Fitting a helical minibinder to a UPAR/Ly6 domain

A surface that mixes exposed hydrocarbon with polar groups is awkward to bind. Covering its oily side chains is favorable, but doing so can strip water from neighboring amides and hydroxyls, which then need new hydrogen-bond partners. The loops, strands and short helix of this site, on a UPAR/Ly6 domain-containing protein from Clupeocephala, posed that problem for an 89-residue minibinder.

Target sequence: MRSAACAVVLLLMIYQGEALRCNYCFGKGTTLCTPTSVQTCSPLANACGAVILGSPLNSSFRQCMNMAVCQGYIKTPGAFASCCSTDLCN

Starting binder sequence: HVEEEIEELLKYFAKERKRMHKIFDYYIKNGKHPERVKEILKIFDDLFRDAFEEYSKLKSPEEKLKLLKMLLKFYKFLMVTIKLVLAKQ

The predicted pose of the binder on its target:
């Protein structure tokens, strides 16, 4: 019972799949924003993204997203993106 | 009712996947940059693969509906990207 509650929590996290955590921010301009908080990802959000959108949007963000969506930004003309799948990697 | 919403979203995605695969096939055969279209096709399929994998783990209808609504959000984002890529074909 001393560490039993911690062990149960850890086992539950293992059985449910550990939720990914990502840096979060949003900013205007073409410079990637600085993280302002940490976002715990929902199950379908399996990646951390960092995205810069050029004209006309001129904005940037870091957040939880699905890897396919993040890869879509990499393929988007006028956007720069990086995608990764470890805690706070963005 | 939750079960009806689930069925409506599943039917929507099945129709969208069929429609988009026909569009991707067209641009792979006739487009200026078929390799770019093949990359986007893979990305499109990866989103739905991830979603089906997560869906299969869920037991409650409420969790299933929450997942499908999240899939719809991500799908709408991806469709913006796909339309921009296809416009260059």
């Amino acid at each position: 019972m001393r560490s039993a509650a911690c062990a149960v929590v850890l086992l539950l996290m293992i059985y449910q799949g550990e939720a990914l955590r990502c840096n979060y921010c949003f900013g205007k301009g073409t410079t990637l924003c600085t993280p302002t908080s940490v976002q715990t990802c929902s199950p379908l959000a399996n990646a951390c993204g960092a995205v810069i959108l050029g004209s006309p949007l001129n904005s940037s963000f870091r957040q939880c997203m699905n890897m396919a969506v993040c890869q879509g930004y990499i393929k988007t003309p006028g956007a720069f993106a990086s995608c990764c799948s470890t805690d706070l990697c963005n | 009712h939750v079960e009806e919403e689930i069925e409506e979203l599943l039917k929507y995605f099945a129709k969208e996947r069929k429609r988009m695969h026909k569009i991707f096939d067209y641009y792979i055969k006739n487009g200026k940059h078929p390799e770019r279209v093949k990359e986007i096709l893979k990305i499109f399929d990866d989103l739905f693969r991830d979603a089906f994998e997560e869906y299969s783990k869920l037991k409650s209808p409420e969790e299933k509906l929450k997942l499908l609504k999240m899939l719809l959000k991500f799908y709408k984002f991806l469709m913006v990207t796909i339309k921009l890529v296809l416009a260059k074909q």

All structures and effects on binding were computed with a model, and none was measured. Each candidate was made from and compared with the working design, the best variant so far, beginning with the starting binder and its interface on helices 2 and 3.

The first candidate, D50->S, shortened a helix 2 aspartate that hydrogen-bonded to target N46 and N66. It ranked far lower, and the model could not place it reliably. Serine may have been too short to maintain polar links on which this version of the binder depended.

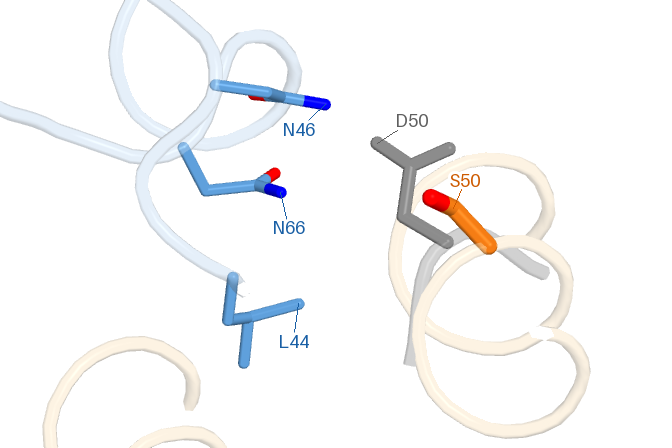
D50->S laid onto the earlier pose near target L44, N46 and N66, with the old side chain gray, the new one orange and target residues blue. Here and below, any dashes link polar atoms that lie close in one sampled model; only those that persist from model to model count as bonds in the text.

D50->Y + L84->N replaced the same aspartate along with a helix 3 leucine that grazed target T76. Predicted affinity was much lower, with no dependable pose. A bulky ring between the target asparagines was a plausible cause, although the two mutations were not separated here.

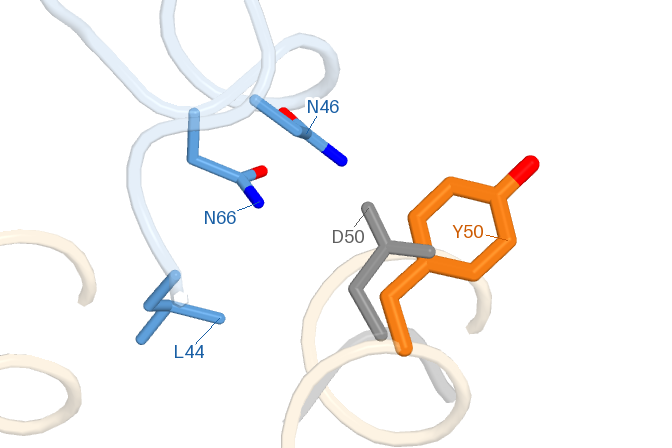
D50->Y on the earlier pose, beside target L44, N46 and N66.

F74->H altered the middle of helix 3, where phenylalanine lay against target L44, A45, M65, N66 and V69. The mutation was predicted to impair binding. Its new contacts were uncertain, but histidine may have surrendered nonpolar contact without positioning its ring nitrogens for a useful hydrogen bond.

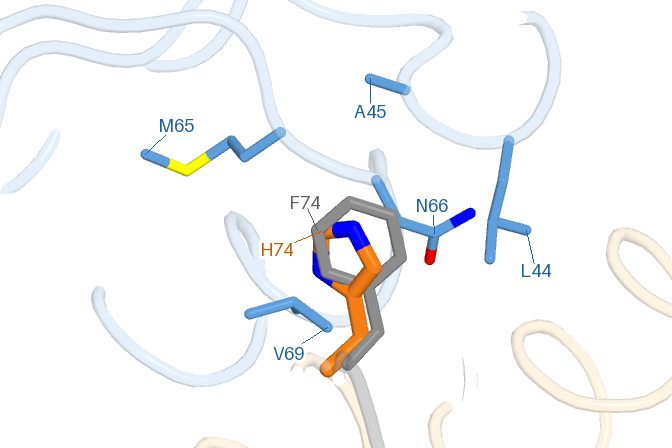
F74->H among target L44, A45, M65, N66 and V69.

E54->I + L71->Y changed two binder residues facing one loop: the glutamate rested on target P43 and the leucine on target L44. The modelled interface deteriorated sharply, leaving no clear docking arrangement. Either branched isoleucine or the larger tyrosine could have fitted the loop poorly.

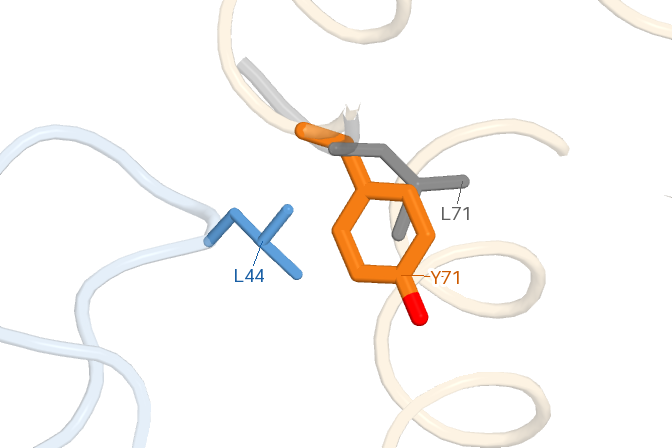
L71->Y on the earlier pose, next to target L44.

M70->E put a carboxylate on helix 3 in place of a methionine that contacted target L44. This candidate ranked higher and became the working design. Glutamate kept the L44 contact and added a hydrogen bond to target S42. It probably suited this boundary because its methylene groups could lie against leucine while its tip met the serine hydroxyl.

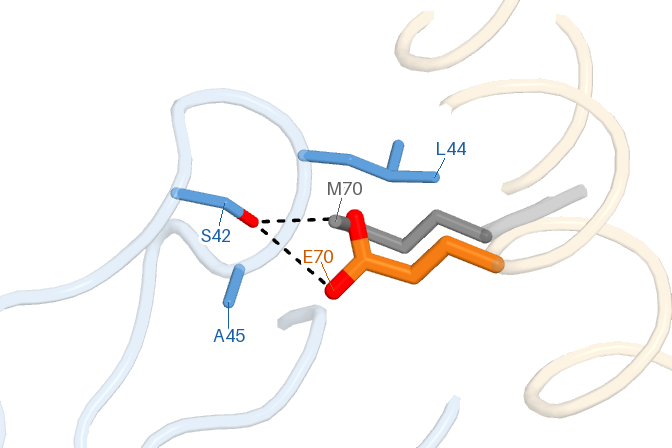
M70->E with target S42, L44 and A45.

E70->W + F74->S exchanged that glutamate, the partner of target S42 and L44, and the phenylalanine reaching from target L44 to V69. The pair was far inferior by the score and gave no trustworthy pose. Tryptophan removed the carboxylate and serine probably left a central gap, so either could have been responsible.

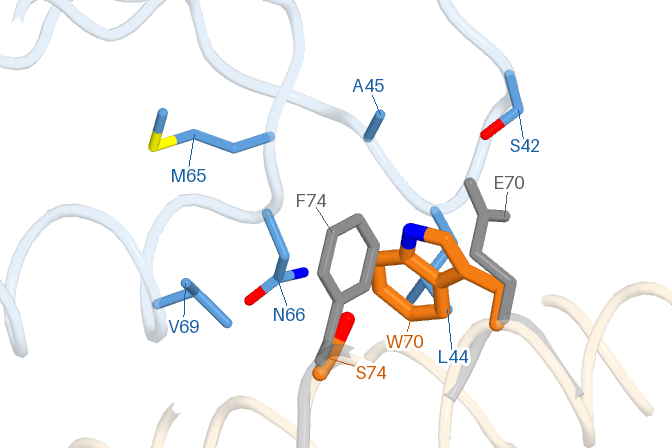
E70->W + F74->S on the earlier pose, with target S42, L44, A45, M65, N66 and V69.

E54->M changed only the helix 2 glutamate beside target P43. Predicted affinity fell steeply, and the binder's placement became uncertain. The proline contact alone did not explain this. Since both candidates with a nonpolar residue here fared badly, the position may favor a charged, well-hydrated tip.

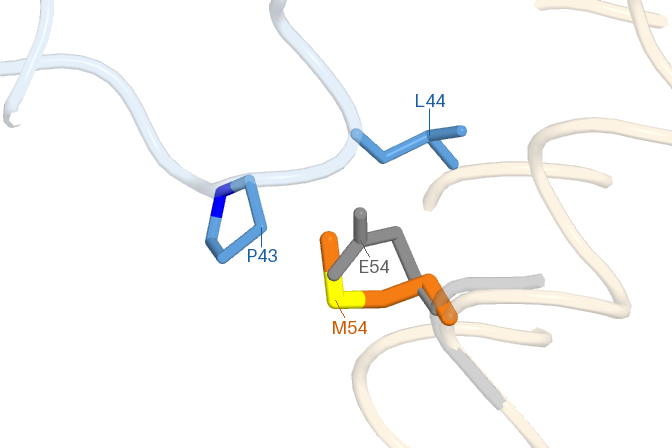
E54->M on the earlier pose, near target P43 and L44.

E70->M + V85->Q restored methionine opposite target S42 and L44 and replaced a helix 3 valine that skimmed target K75. The candidate ranked far lower, without a reliable pose. Losing the S42 hydrogen bond probably contributed, but the glutamine's effect was not tested separately.

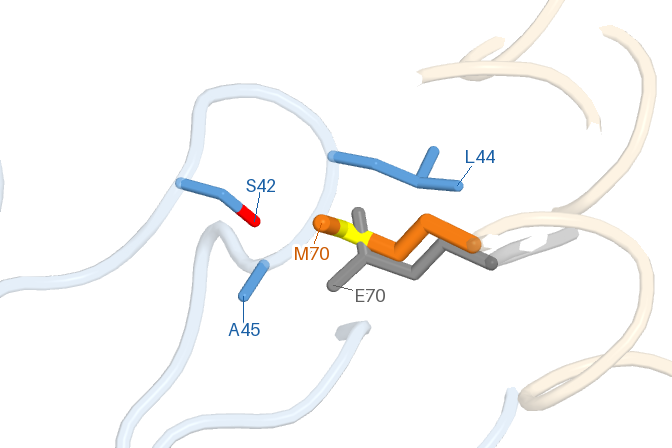
E70->M beside target S42, L44 and A45.

D50->Y, this time alone, replaced the aspartate bonded to target N46 and N66. It was predicted to impair binding severely, and no convincing complex emerged. Tyrosine was thus unfavorable even without a mutation at binder position 84, perhaps because its ring crowded the asparagines.

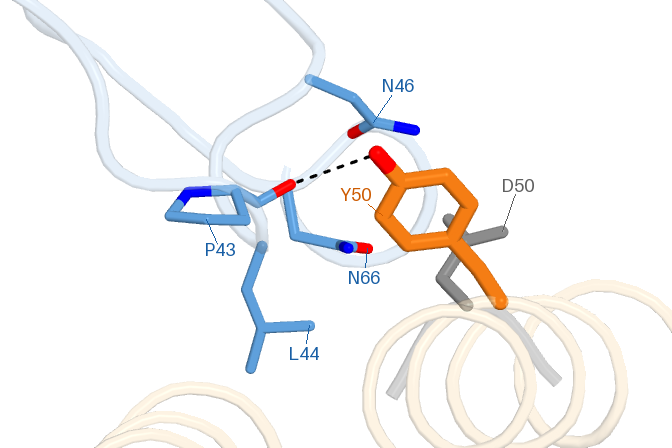
D50->Y with target P43, L44, N46 and N66.

F77->W enlarged a helix 3 ring that only brushed target V69 and Y73. The modelled interface deteriorated greatly, and new contacts could not be assigned. Light contact need not mean spare room, and the rigid indole may not have fitted against the target helix.

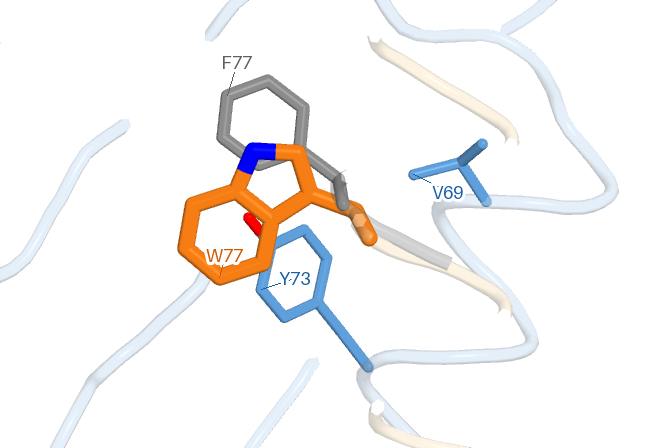
F77->W near target V69 and Y73.

F74->Q put a flexible amide where the binder's ring met target L44, A45, M65, N66 and V69. Predicted affinity was higher, and the mutation was carried forward with E70. Glutamine stayed against L44, M65 and N66 and hydrogen-bonded to the N66 backbone. Its reach and flexibility may have allowed a bond that histidine or serine could not readily make, though those were tried in other backgrounds. The interface also shifted: among other changes, binder F77 reached target Q63, while binder E39 lost its salt bridge to target K75 and binder I40 lost contact with that lysine.

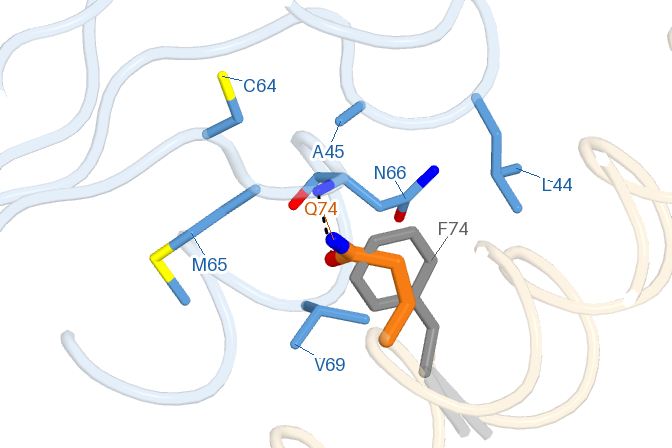
F74->Q among target L44, A45, C64, M65, N66 and V69.

D46->R reversed the charge of a helix 2 residue in marginal contact with target A68. The ranking was essentially unchanged, and the working design kept aspartate. Arginine settled against A68, but an alanine offers little surface and no complementary charge, which may explain the lack of benefit.

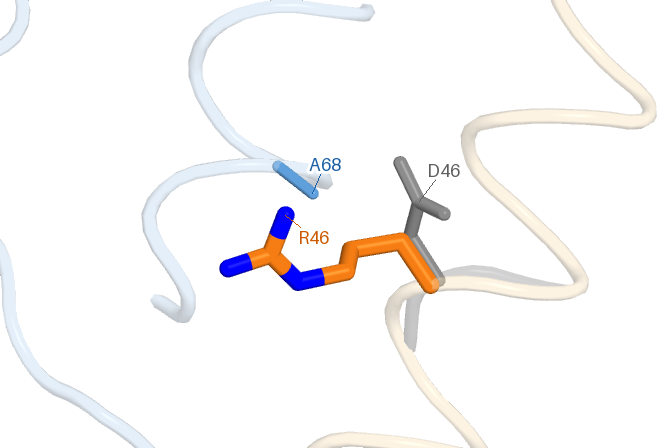
D46->R beside target A68.

D50->N + A51->F changed neighbors on helix 2, the aspartate now bonded only to target N66 and the alanine touching target L44. Predicted affinity stayed about level, and neither mutation was kept. Asparagine preserved the hydrogen bond and phenylalanine the leucine contact, while binder L47 reached target L44 and binder F77 reached target F61 and M65. The added contacts brought no net gain, and the charge at position 50 appeared dispensable in this combination.

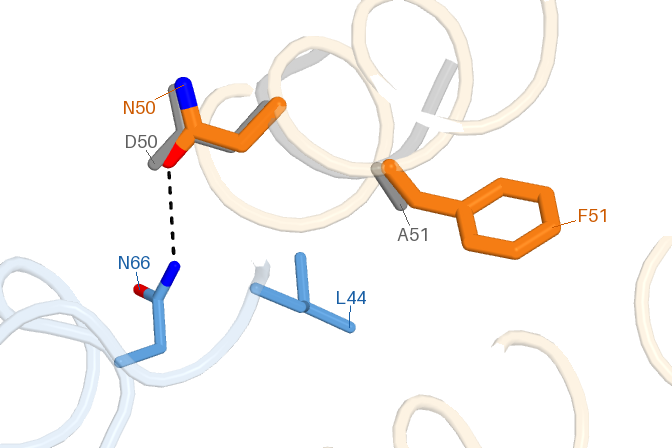
D50->N + A51->F with target L44 and N66.

R36->Q + V80->M replaced a helix 2 arginine at the fringe of target K75 and P77 and a helix 3 valine resting on target Y73. The candidate was inferior by the score. Glutamine made no persistent contact and methionine still met Y73, so the contacts offered no clear explanation.

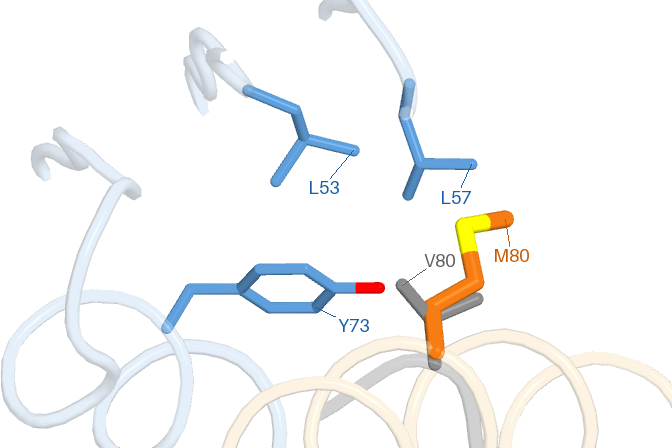
V80->M near target L53, L57 and Y73.

I40->Y + L84->I changed a helix 2 isoleucine that no longer had a stable target partner and the leucine lying against target T76. The modelled interface improved, and both mutations entered the working design. Tyrosine lay against target G72 and K75 and hydrogen-bonded to the backbones of G72 and T76 and to the T76 side chain. Isoleucine retained the T76 contact, binder K88 reached target P77, and binder V80 left target Y73. Tyrosine looked the likelier contributor, since glycine leaves backbone accessible to a ring and its hydroxyl, but neither mutation was tested alone.

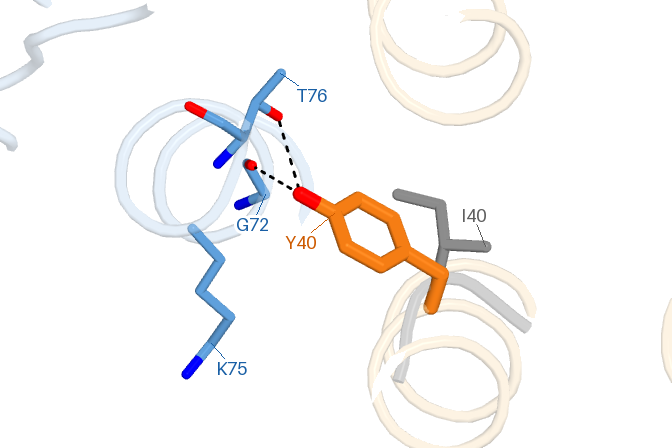
I40->Y with target G72, K75 and T76.

E53->K + K88->Q altered a helix 2 glutamate with no lasting target contact and the helix 3 lysine against target P77. The pair ranked about the same and was not retained. The new lysine found no steady partner, and glutamine maintained the proline contact, which suggested that this contact needed no positive charge.

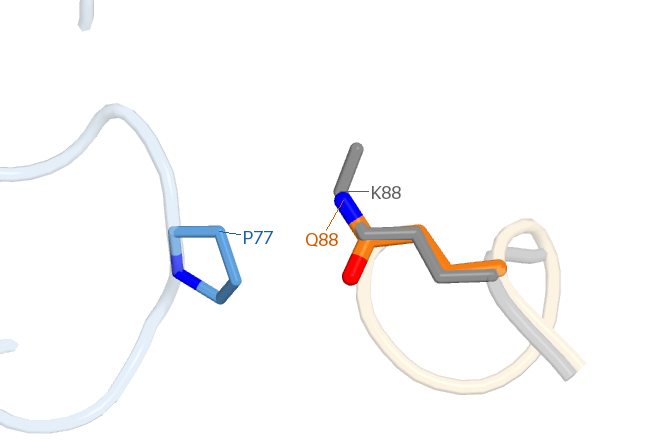
K88->Q beside target P77.

A51->I + L67->Y enlarged the alanine against target L44 and a helix 3 leucine lightly touching target S42 and L44. Predicted affinity was far lower, and the pose was unresolved. Crowding of the loop was plausible. Size at binder position 51 was an insufficient explanation, because phenylalanine had been tolerated there alongside N50, leaving isoleucine's branching or the tyrosine as suspects.

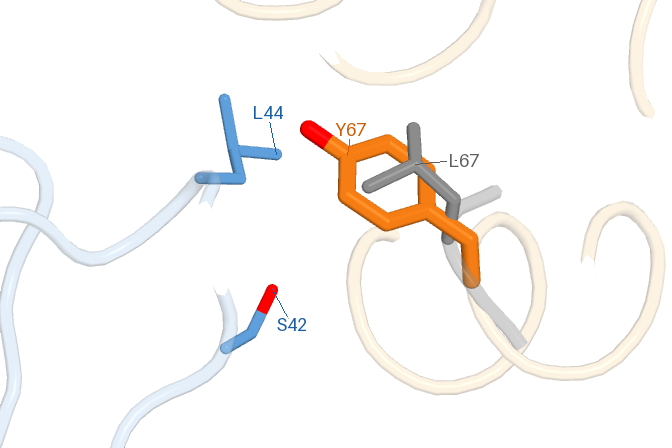
L67->Y on the earlier pose, near target S42 and L44.

D50->A removed the binder carboxylate that hydrogen-bonded to target N66. Predicted binding hardly changed, and aspartate stayed in the working design. Alanine only grazed target L44. Binder L67 and V80 gained contacts with target L44 and Y73 respectively, while binder Y40 lost its contact with target K75. The contrast with the earlier serine suggested that the interface had come to rely less on position 50, although alanine's greater preference for helices could also have helped.

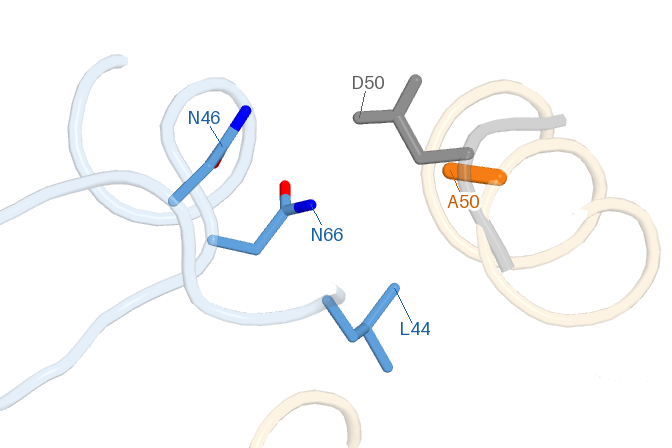
D50->A with target L44, N46 and N66.

The best design overall carried I40->Y + M70->E + F74->Q + L84->I. It ranked far higher than the starting binder, and its interface was predicted with confidence.

Final binder sequence: HVEEEIEELLKYFAKERKRMHKIFDYYIKNGKHPERVKEYLKIFDDLFRDAFEEYSKLKSPEEKLKLLKELLKQYKFLMVTIKIVLAKQ

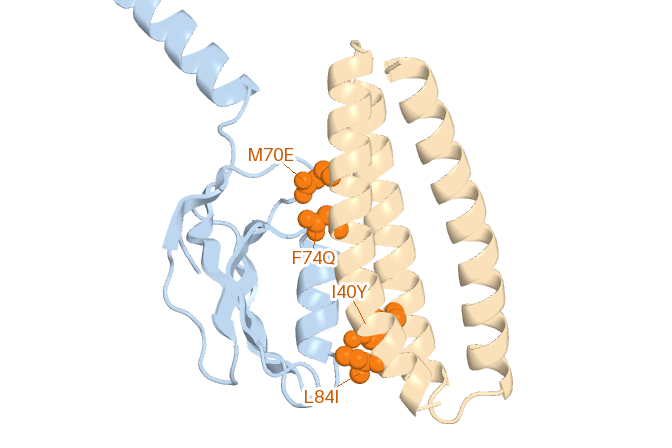
The final complex, with the target pale blue, the binder pale orange and side chains differing from the start as orange spheres.

The predictions favor a binder that covers this target's nonpolar patches while offering hydrogen bonds to the polar groups beside them. At the center, that means glutamine at binder position 74, reaching the backbone of target N66. At one end it means glutamate at 70, beside target S42 and L44, although its hydrogen bond was no longer evident in the final model. At the other it means tyrosine at 40, bonded to target G72 and T76 and favored together with isoleucine at 84.

Nonpolar side chains support these positions: binder A51 and L71 against target L44, I43 against target A68, L47 and L78 against target V69, and F77 against target Q63 and Y73. The predictions also favor keeping glutamate at binder position 54 and a compact residue at 50, whose hydrogen bond appeared optional in the final interface. They argue against tyrosine at 50, methionine at 54, histidine at 74 and tryptophan at 77, against serine at 50 in the starting background and, less certainly, against paired bulky mutations around target L44.